Side-chain substitutions in a minibinder against endoribonuclease L-PSP

The starting design is a helical minibinder of 87 residues, and it cannot be placed on its target with any confidence. That target is endoribonuclease L-PSP from Actinomycetes. All structures and effects described here come from computation, not from experiment.

Target sequence: MAVTLVNPSGLPEVDVYRQVSVATGSKLIHVAGQVAWDADGKTIGEGDLTAQVEQCYLNVGTALAGVGASFADVVKLTVHVVDWTPDRMPELLEGIARASAKLGTTPIAPASLFGTAALDVPEHLVEVEATAVLD

Starting binder: SGKELRENEMILDFLTRNLKQLVGNMPEDAHRYFRLYLEARERGDAAEQERLLALIVEEAPDETTRRHSANFAAKMVRYVRAIARLR

The two are predicted to dock like this:
């Protein structure tokens, strides 16, 4: 098994992600930060954080599939949200849940969440990057 | 469809697990309502699920927690209703 997820004692248990990933494998995969656009580069879900989060996660899934990987191989996720406030957590989590339902898997790798002032263009509200390991 | 039902159930399950974390910092009555919500969900009682989600929100100890839990409940109710329609 390439990736093992661990919740060490002394840290809180969080149902929706794990605190640590430990991976062994010969391939280290970096996925460029994904923004909320379709294959033609058209913004999806303008003004709608939930829709954009969903699209970013689907785009990460597409990138991983292109190299023979899936969310099961992801060791770290990083999420950047424009003008983040904690009140927006349900919007973020619904977007992730929608993507997970379509992909048939729930991304529970260790994750970081950051607020930012801006991304590449004003229409993009969220960017998601991933690192994965394959054997 | 069976696929649509399965997808809505997965989304509701994910949101439910996230709400559980928030309930952990609420008064004891919220913990009881959450347990009853899970039981209502197991038996497919949509009206009781909605009622219990509202009661959980009312137990929030401060405005920030109330706002967070209300936002979760509103989204969860959408999926509770969708599942009931698809059955």
């Amino acid at each position: 098994m390439a990736v093992t997820l661990v919740n060490p004692s002394g840290l809180p248990e969080v149902d929706v992600y794990r605190q640590v990933s430990v991976a062994t494998g010969s391939k280290l995969i970096h996925v460029a930060g994904q923004v909320a656009w379709d294959a033609d580069g058209k913004t999806i879900g303008e003004g709608d954080l939930t829709a954009q989060v969903e699209q970013c996660y689907l785009n990460v899934g597409t990138a991983l599939a292109g190299v023979g990987a899936s969310f099961a191989d992801v060791v770290k996720l990083t999420v950047h949200v424009v003008d983040w406030t904690p009140d927006r957590m349900p919007e973020l989590l619904e977007g992730i849940a929608r993507a997970s339902a379509k992909l048939g898997t729930t991304p529970i790798a260790p994750a970081s969440l950051f607020g930012t002032a801006a991304l590449d263009v004003p229409e993009h509200l969220v960017e998601v990057e991933a690192t994965a390991v394959l054997d | 469809s069976g696929k649509e039902l399965r997808e809505n159930e997965m989304i509701l399950d994910f949101l439910t697990r996230n709400l559980k974390q928030l309930v952990g910092n609420m008064p004891e009555d919220a913990h009881r309502y959450f347990r009853l919500y899970l039981e209502a969900r197991e038996r497919g009682d949509a009206a009781e699920q909605e009622r219990l989600l509202a009661l959980i929100v009312e137990e929030a100890p401060d405005e920030t927690t109330r706002r967070h839990s209300a936002n979760f409940a509103a989204k969860m109710v959408r999926y509770v209703r969708a599942i009931a329609r698809l059955r």

Each candidate is made from the baseline, the best design so far, and compared with it.

With binder phenylalanine 14 to isoleucine in helix 1 and phenylalanine 72 to serine in helix 4, the first candidate is predicted to bind less avidly. Two aromatic rings go at once, but neither design has a reliable pose, so contacts cannot explain the decline. The start remains the baseline.

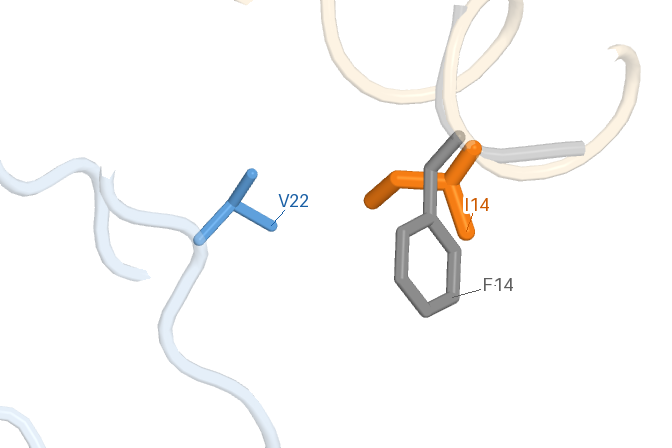
Phenylalanine 14 to isoleucine near target Val22, with the old binder laid onto the new pose, the old side chain gray, the new one orange and the target blue. Throughout, dashed lines are the polar contacts of just the one model drawn; some don't hold up in repeat predictions, and the text doesn't count them.

Binder phenylalanine 14 to tyrosine is computed to be an affinity-reducing change. It adds only a hydroxyl, and with the placement still uncertain, no structural reason can be given. It is set aside.

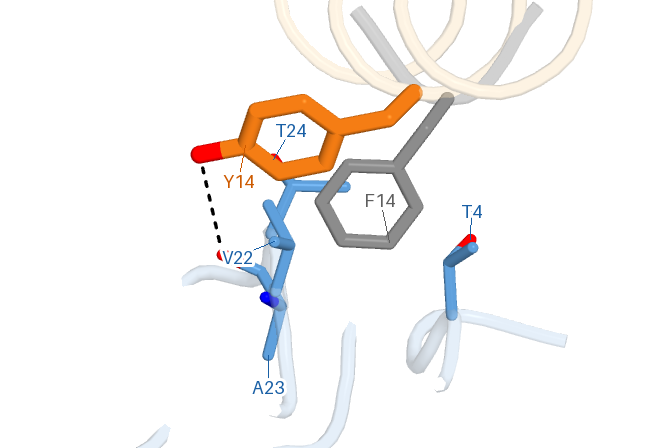
Phenylalanine 14 to tyrosine with target Thr4, Val22, Ala23 and Thr24, the old binder laid onto the new pose.

In the candidate with asparagine 18 to tyrosine and threonine 64 to glutamine, the binder's modelled hold is stronger. A definite pose now appears, with Tyr18 of helix 1 lying against target Val16, Met89 and Leu93. Binder Gln64, in helix 4, makes no consistent contact. A ring covering a hydrophobic patch is a plausible explanation, but neither substitution is tested alone. Both enter the baseline.

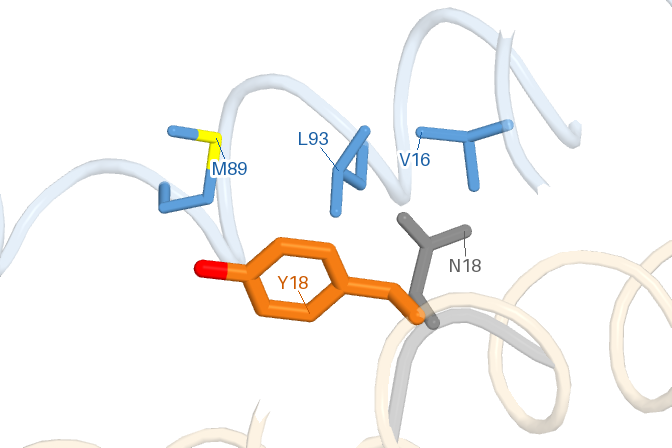
Asparagine 18 to tyrosine, with target Val16, Met89 and Leu93.

Following leucine 15 to histidine and lysine 20 to arginine, both in helix 1, the binder is expected to bind less tightly. His15 keeps the contact with target Leu93 and adds packing and a hydrogen bond to Glu94, while Arg20 preserves the salt bridge to target Asp15. Elsewhere, binder Phe72 gains target Met89, but binder Lys75 and Arg78 lose their salt bridges to Glu94, and binder Tyr79 its hydrogen bond to target Arg98. These losses may outweigh the gains, and the pair is dropped.

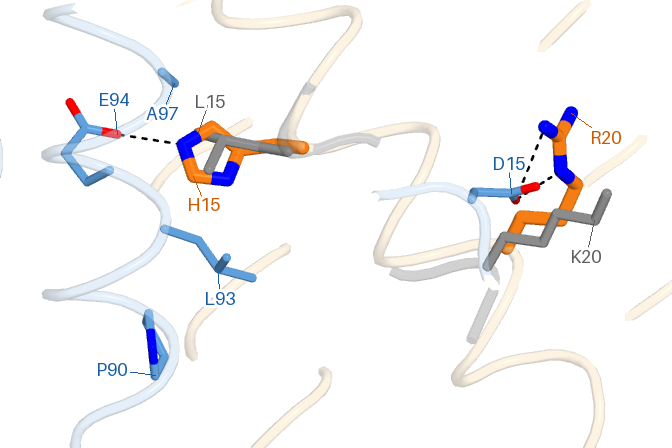
Leucine 15 to histidine and lysine 20 to arginine, with target Asp15, Leu93 and Glu94.

As a result of binder lysine 20 to histidine, predicted affinity is neither gained nor lost. A hydrogen bond replaces the salt bridge to target Asp15. Binder Gln21 gains a hydrogen bond to that aspartate's backbone, while binder Arg17 stops packing against it. A polar partner seems to suffice here. The baseline keeps lysine.

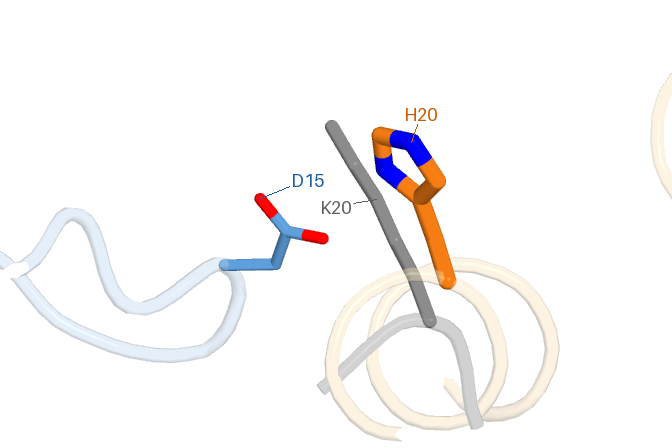
Lysine 20 to histidine, beside target Asp15.

With isoleucine 11 to valine and arginine 17 to lysine in helix 1, the binder is predicted to bind much as before. Valine still meets target Ala97 and Arg98 but no longer reaches Ala101, and lysine only grazes target Asp15, where arginine packed. These contacts appear to tolerate trimming, though neither substitution is kept.

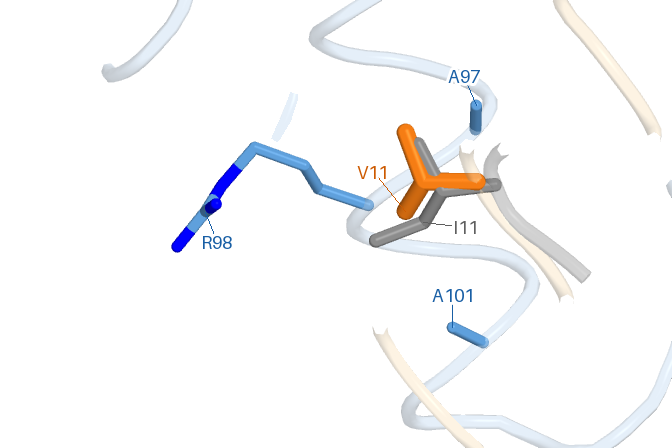
Isoleucine 11 to valine, with target Ala97, Arg98 and Ala101.

For the modelled complex, binder lysine 75 to asparagine in helix 4 is an affinity-reducing change. Lysine lies along target Pro90, Glu91 and Glu94 and forms a salt bridge with the last. With asparagine, the pose becomes uncertain. The short amide probably replaces neither the packing nor the charge, and this candidate cannot tell us which matters more. The baseline stands.

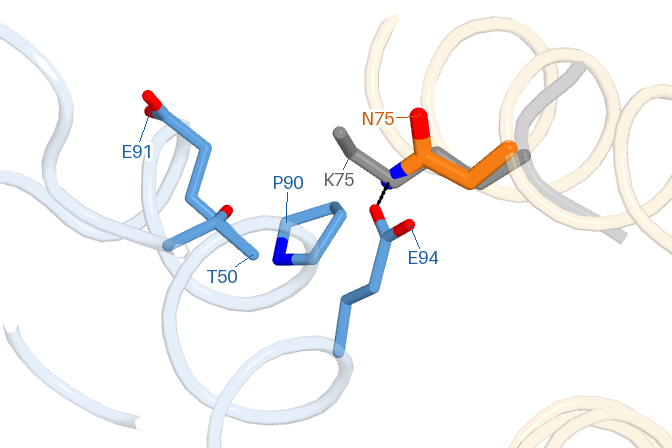
Lysine 75 to asparagine, with target Thr50, Pro90, Glu91 and Glu94.

In the glutamine 64 to histidine candidate, the binder's predicted hold is essentially unchanged. Histidine brushes target Asp87, whereas glutamine has no steady partner, and binder Arg17 loses its packing against target Asp15. Position 64 seems peripheral, and glutamine stays.

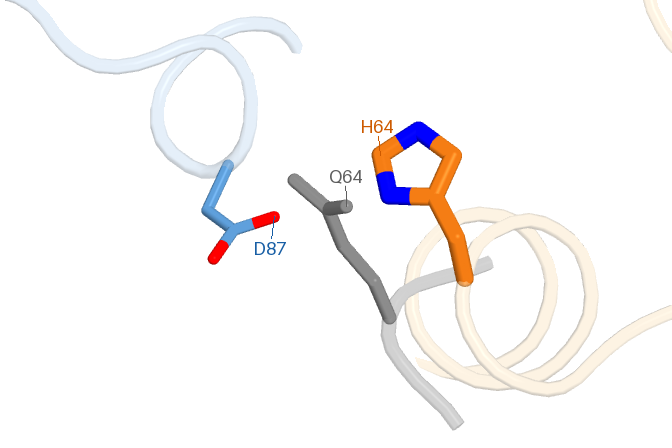
Glutamine 64 to histidine, beside target Asp87.

Following phenylalanine 72 to arginine, the binder is expected to bind far less tightly. The ring rests on target Pro90 and Leu93, and with arginine no dependable pose remains. The likely cost is putting a charged group against nonpolar surface, where it would shed water without compensation. The substitution is rejected.

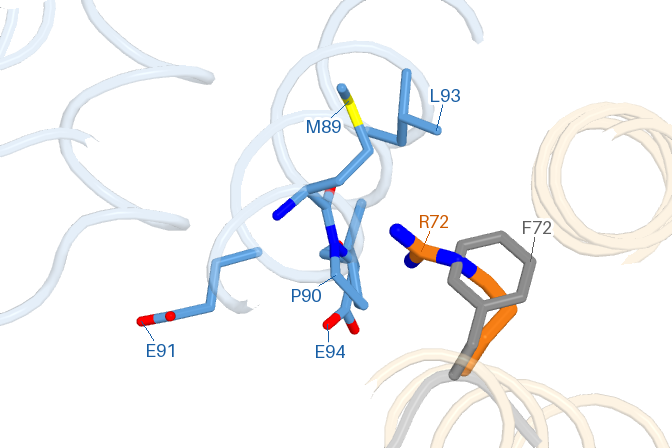
Phenylalanine 72 to arginine with target Met89, Pro90 and Leu93, the candidate laid onto the earlier design's pose.

As a result of binder methionine 10 to leucine in helix 1 and asparagine 71 to serine in helix 4, computed affinity hardly moves. Leucine keeps target Ala101 but loses Gly104, and serine only skims target Pro90, against which asparagine packed. The lost contacts appear to count for little, and the baseline is retained.

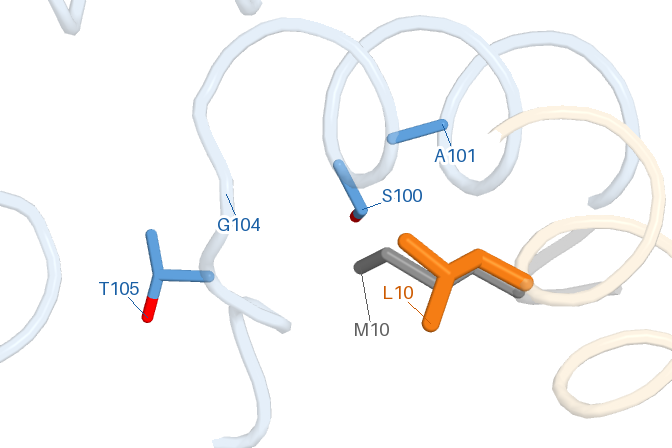
Methionine 10 to leucine, with target Ser100, Ala101, Gly104 and Thr105.

With glutamine 21 to phenylalanine in helix 1, the binder is predicted to bind more avidly. Glutamine hydrogen-bonds to the backbone of target Glu13 and touches Val14 in the same loop. Phenylalanine keeps only the Val14 contact, but a broad nonpolar ring may suit it better. A close approach of like charges, binder Arg78 and target Arg98, also disappears. Phe21 joins the baseline.

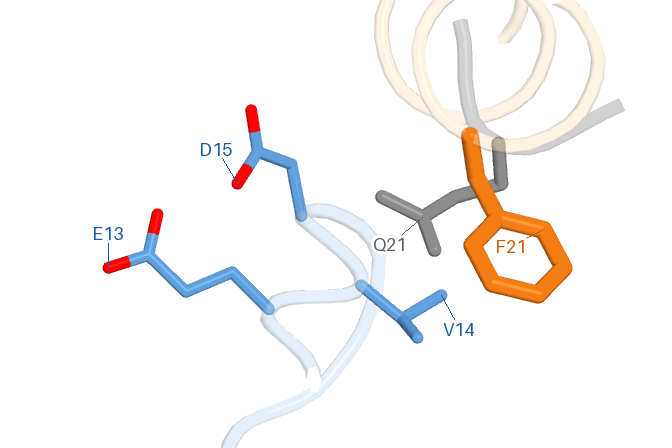
Glutamine 21 to phenylalanine, with target Glu13, Val14 and Asp15.

Binder lysine 20 to leucine is computed to be a strongly affinity-reducing change. The salt bridge to target Asp15 gives way to a glancing contact. Since histidine was tolerated while hydrogen-bonding there, we can infer that this carboxylate needs a polar partner, which leucine cannot be. Lysine stays.

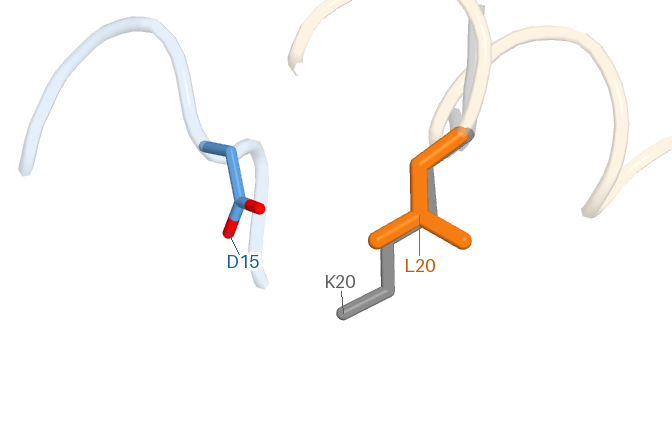
Lysine 20 to leucine, beside target Asp15.

In the tyrosine 79 to tryptophan candidate, the binder's modelled hold is weaker. At this helix 4 position, both rings pack against target Glu94 and hydrogen-bond to it, and binder Tyr18 even gains target Val14. The contacts do not account for the loss, and tyrosine is retained.

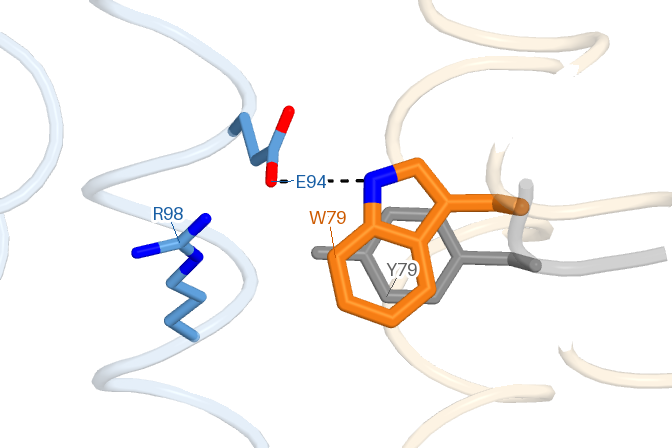
Tyrosine 79 to tryptophan, with target Glu94 and Arg98.

Following phenylalanine 14 to valine and tyrosine 79 to glutamate, the binder is expected to bind about as tightly as the baseline. Valine keeps target Leu93 and Ala97 but gives up Val16, Ile96 and Thr106. Glutamate puts a like charge near target Glu94 in place of tyrosine's packing and hydrogen bond. Other contacts shift: binder Glu7 gains target Arg98, binder Met10 trades target Gly104 for Ala97 and Ser100, and binder Leu15 and His68 lose target Leu93 and Met89, respectively. The contacts do not readily explain so neutral a result. Neither substitution is adopted.

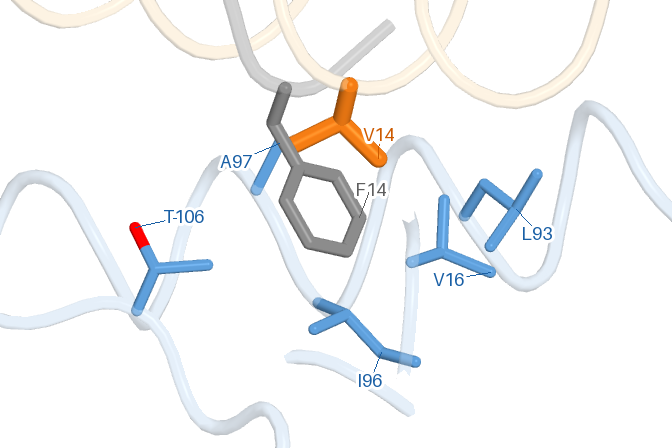
Phenylalanine 14 to valine, with target Val16, Leu93, Ile96, Ala97 and Thr106.

As a result of binder phenylalanine 21 to methionine, a great deal of predicted affinity is lost. Methionine still touches target Val14, but binder Arg17 loses its packing against target Asp15, and binder His68 its hydrogen bond to the backbone of target Pro86. Hydrophobicity alone seems insufficient, and perhaps the rigid ring seats the binder as flexible methionine and glutamine cannot. Phe21 remains.

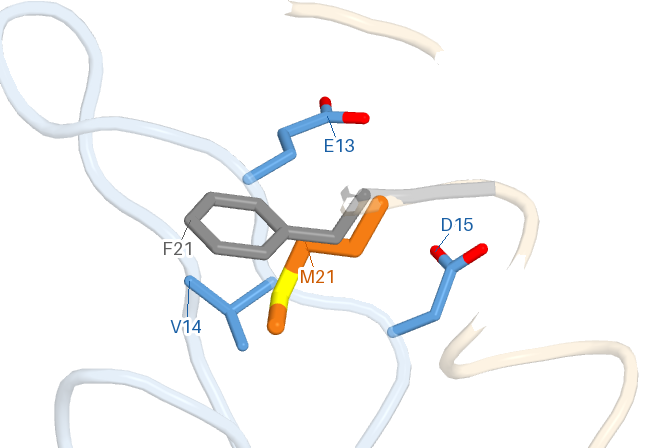
Phenylalanine 21 to methionine, with target Glu13, Val14 and Asp15.

With phenylalanine 72 to leucine and lysine 75 to isoleucine, the binder is predicted to bind more avidly. Leucine keeps target Pro90 but not Leu93. Isoleucine lies against target Pro90 and Glu94, giving up Glu91 and the salt bridge, and binder Arg78 again comes close to target Arg98. These changes offer no obvious gain, though the aliphatic pair may fit better around the proline. Read alongside the asparagine result, this suggests that packing matters more than charge at position 75. The pair enters the baseline, its separate effects unknown.

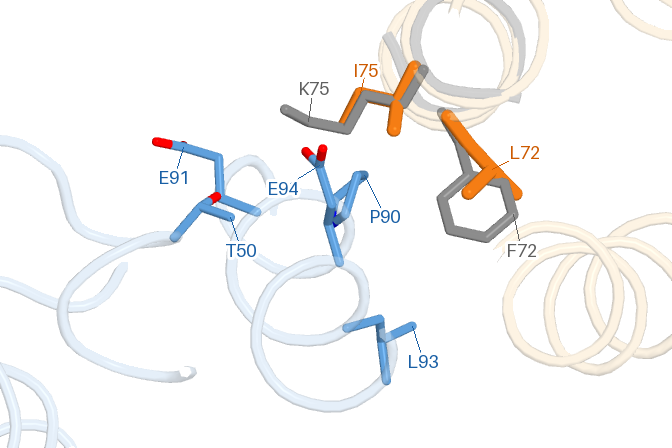
Lysine 75 to isoleucine and phenylalanine 72 to leucine, with target Pro90, Glu91, Leu93 and Glu94.

For the modelled complex, binder histidine 68 to isoleucine in helix 4 is an affinity-enhancing change. Histidine packs against target Pro90, whereas isoleucine spans both Pro86 and Pro90. Binder Leu15 also gains target Glu94, and binder Tyr18 gains target Val14. A branched hydrocarbon plausibly matches two nonpolar proline rings better than a polar imidazole does. Ile68 is carried forward.

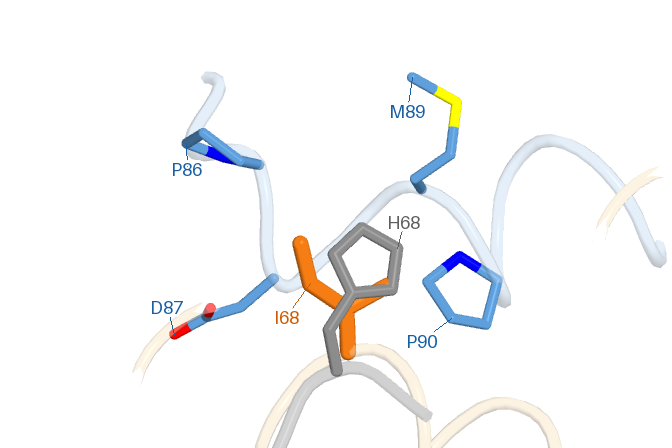
Histidine 68 to isoleucine, with target Pro86, Asp87, Met89 and Pro90.

In the arginine 67 to lysine candidate, the binder's predicted hold is about the same. Arginine reaches from helix 4 to form a salt bridge with target Asp87, which lysine scarcely touches. Binder Ile68 picks up contact with that aspartate, perhaps compensating. The baseline keeps arginine.

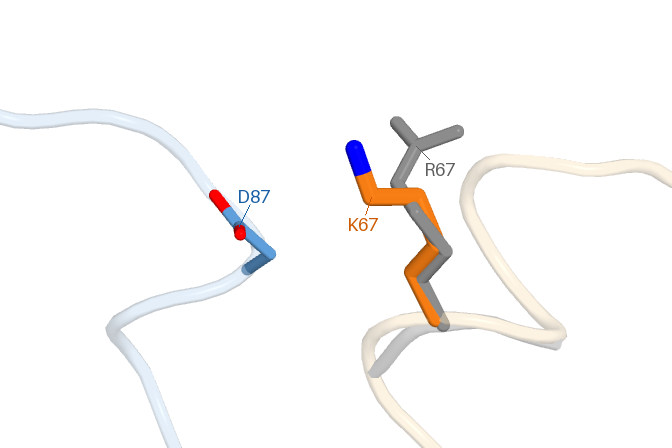
Arginine 67 to lysine, beside target Asp87.

The best design overall therefore differs from the start by Tyr18, Phe21, Gln64, Ile68, Leu72 and Ile75. Its interface is confidently modelled, and it is predicted to bind far better than the starting design.

Final binder: SGKELRENEMILDFLTRYLKFLVGNMPEDAHRYFRLYLEARERGDAAEQERLLALIVEEAPDEQTRRISANLAAIMVRYVRAIARLR

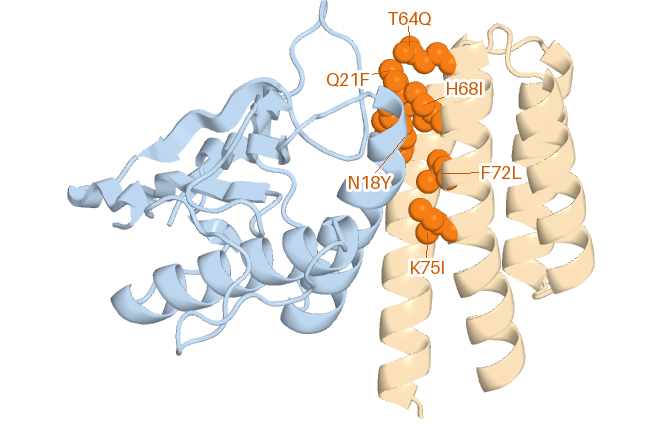
The whole final complex, with the target pale blue, the binder pale orange and the side chains that differ from the start as orange spheres.

The predictions favor a binder whose helices 1 and 4 lay nonpolar side chains along the target's helical stretch from Pro86 to Ala101 and its loop around Val14. On helix 1, they favor aromatic rings at 18, against target Val16, Met89 and Leu93, and at 21, against target Val14. Binder Phe14 makes broad contact too, although valine is tolerated there alongside Glu79. On helix 4, they favor aliphatic residues at 68, 72 and 75 around target Pro90. The gains at 21 and 68 rest on single substitutions, those at 18, 72 and 75 on pairs.

Around this core, the predictions favor a positive or hydrogen-bonding side chain at binder position 20 for target Asp15, and the best design keeps binder Arg78 and Tyr79 as partners for target Glu94. Binder positions 10, 11, 17, 64, 67 and 71 tolerate the modest changes tried. The predictions argue most strongly against leucine at 20, methionine at 21 and arginine at 72, and also against tyrosine at 14, asparagine at 75 and tryptophan at 79.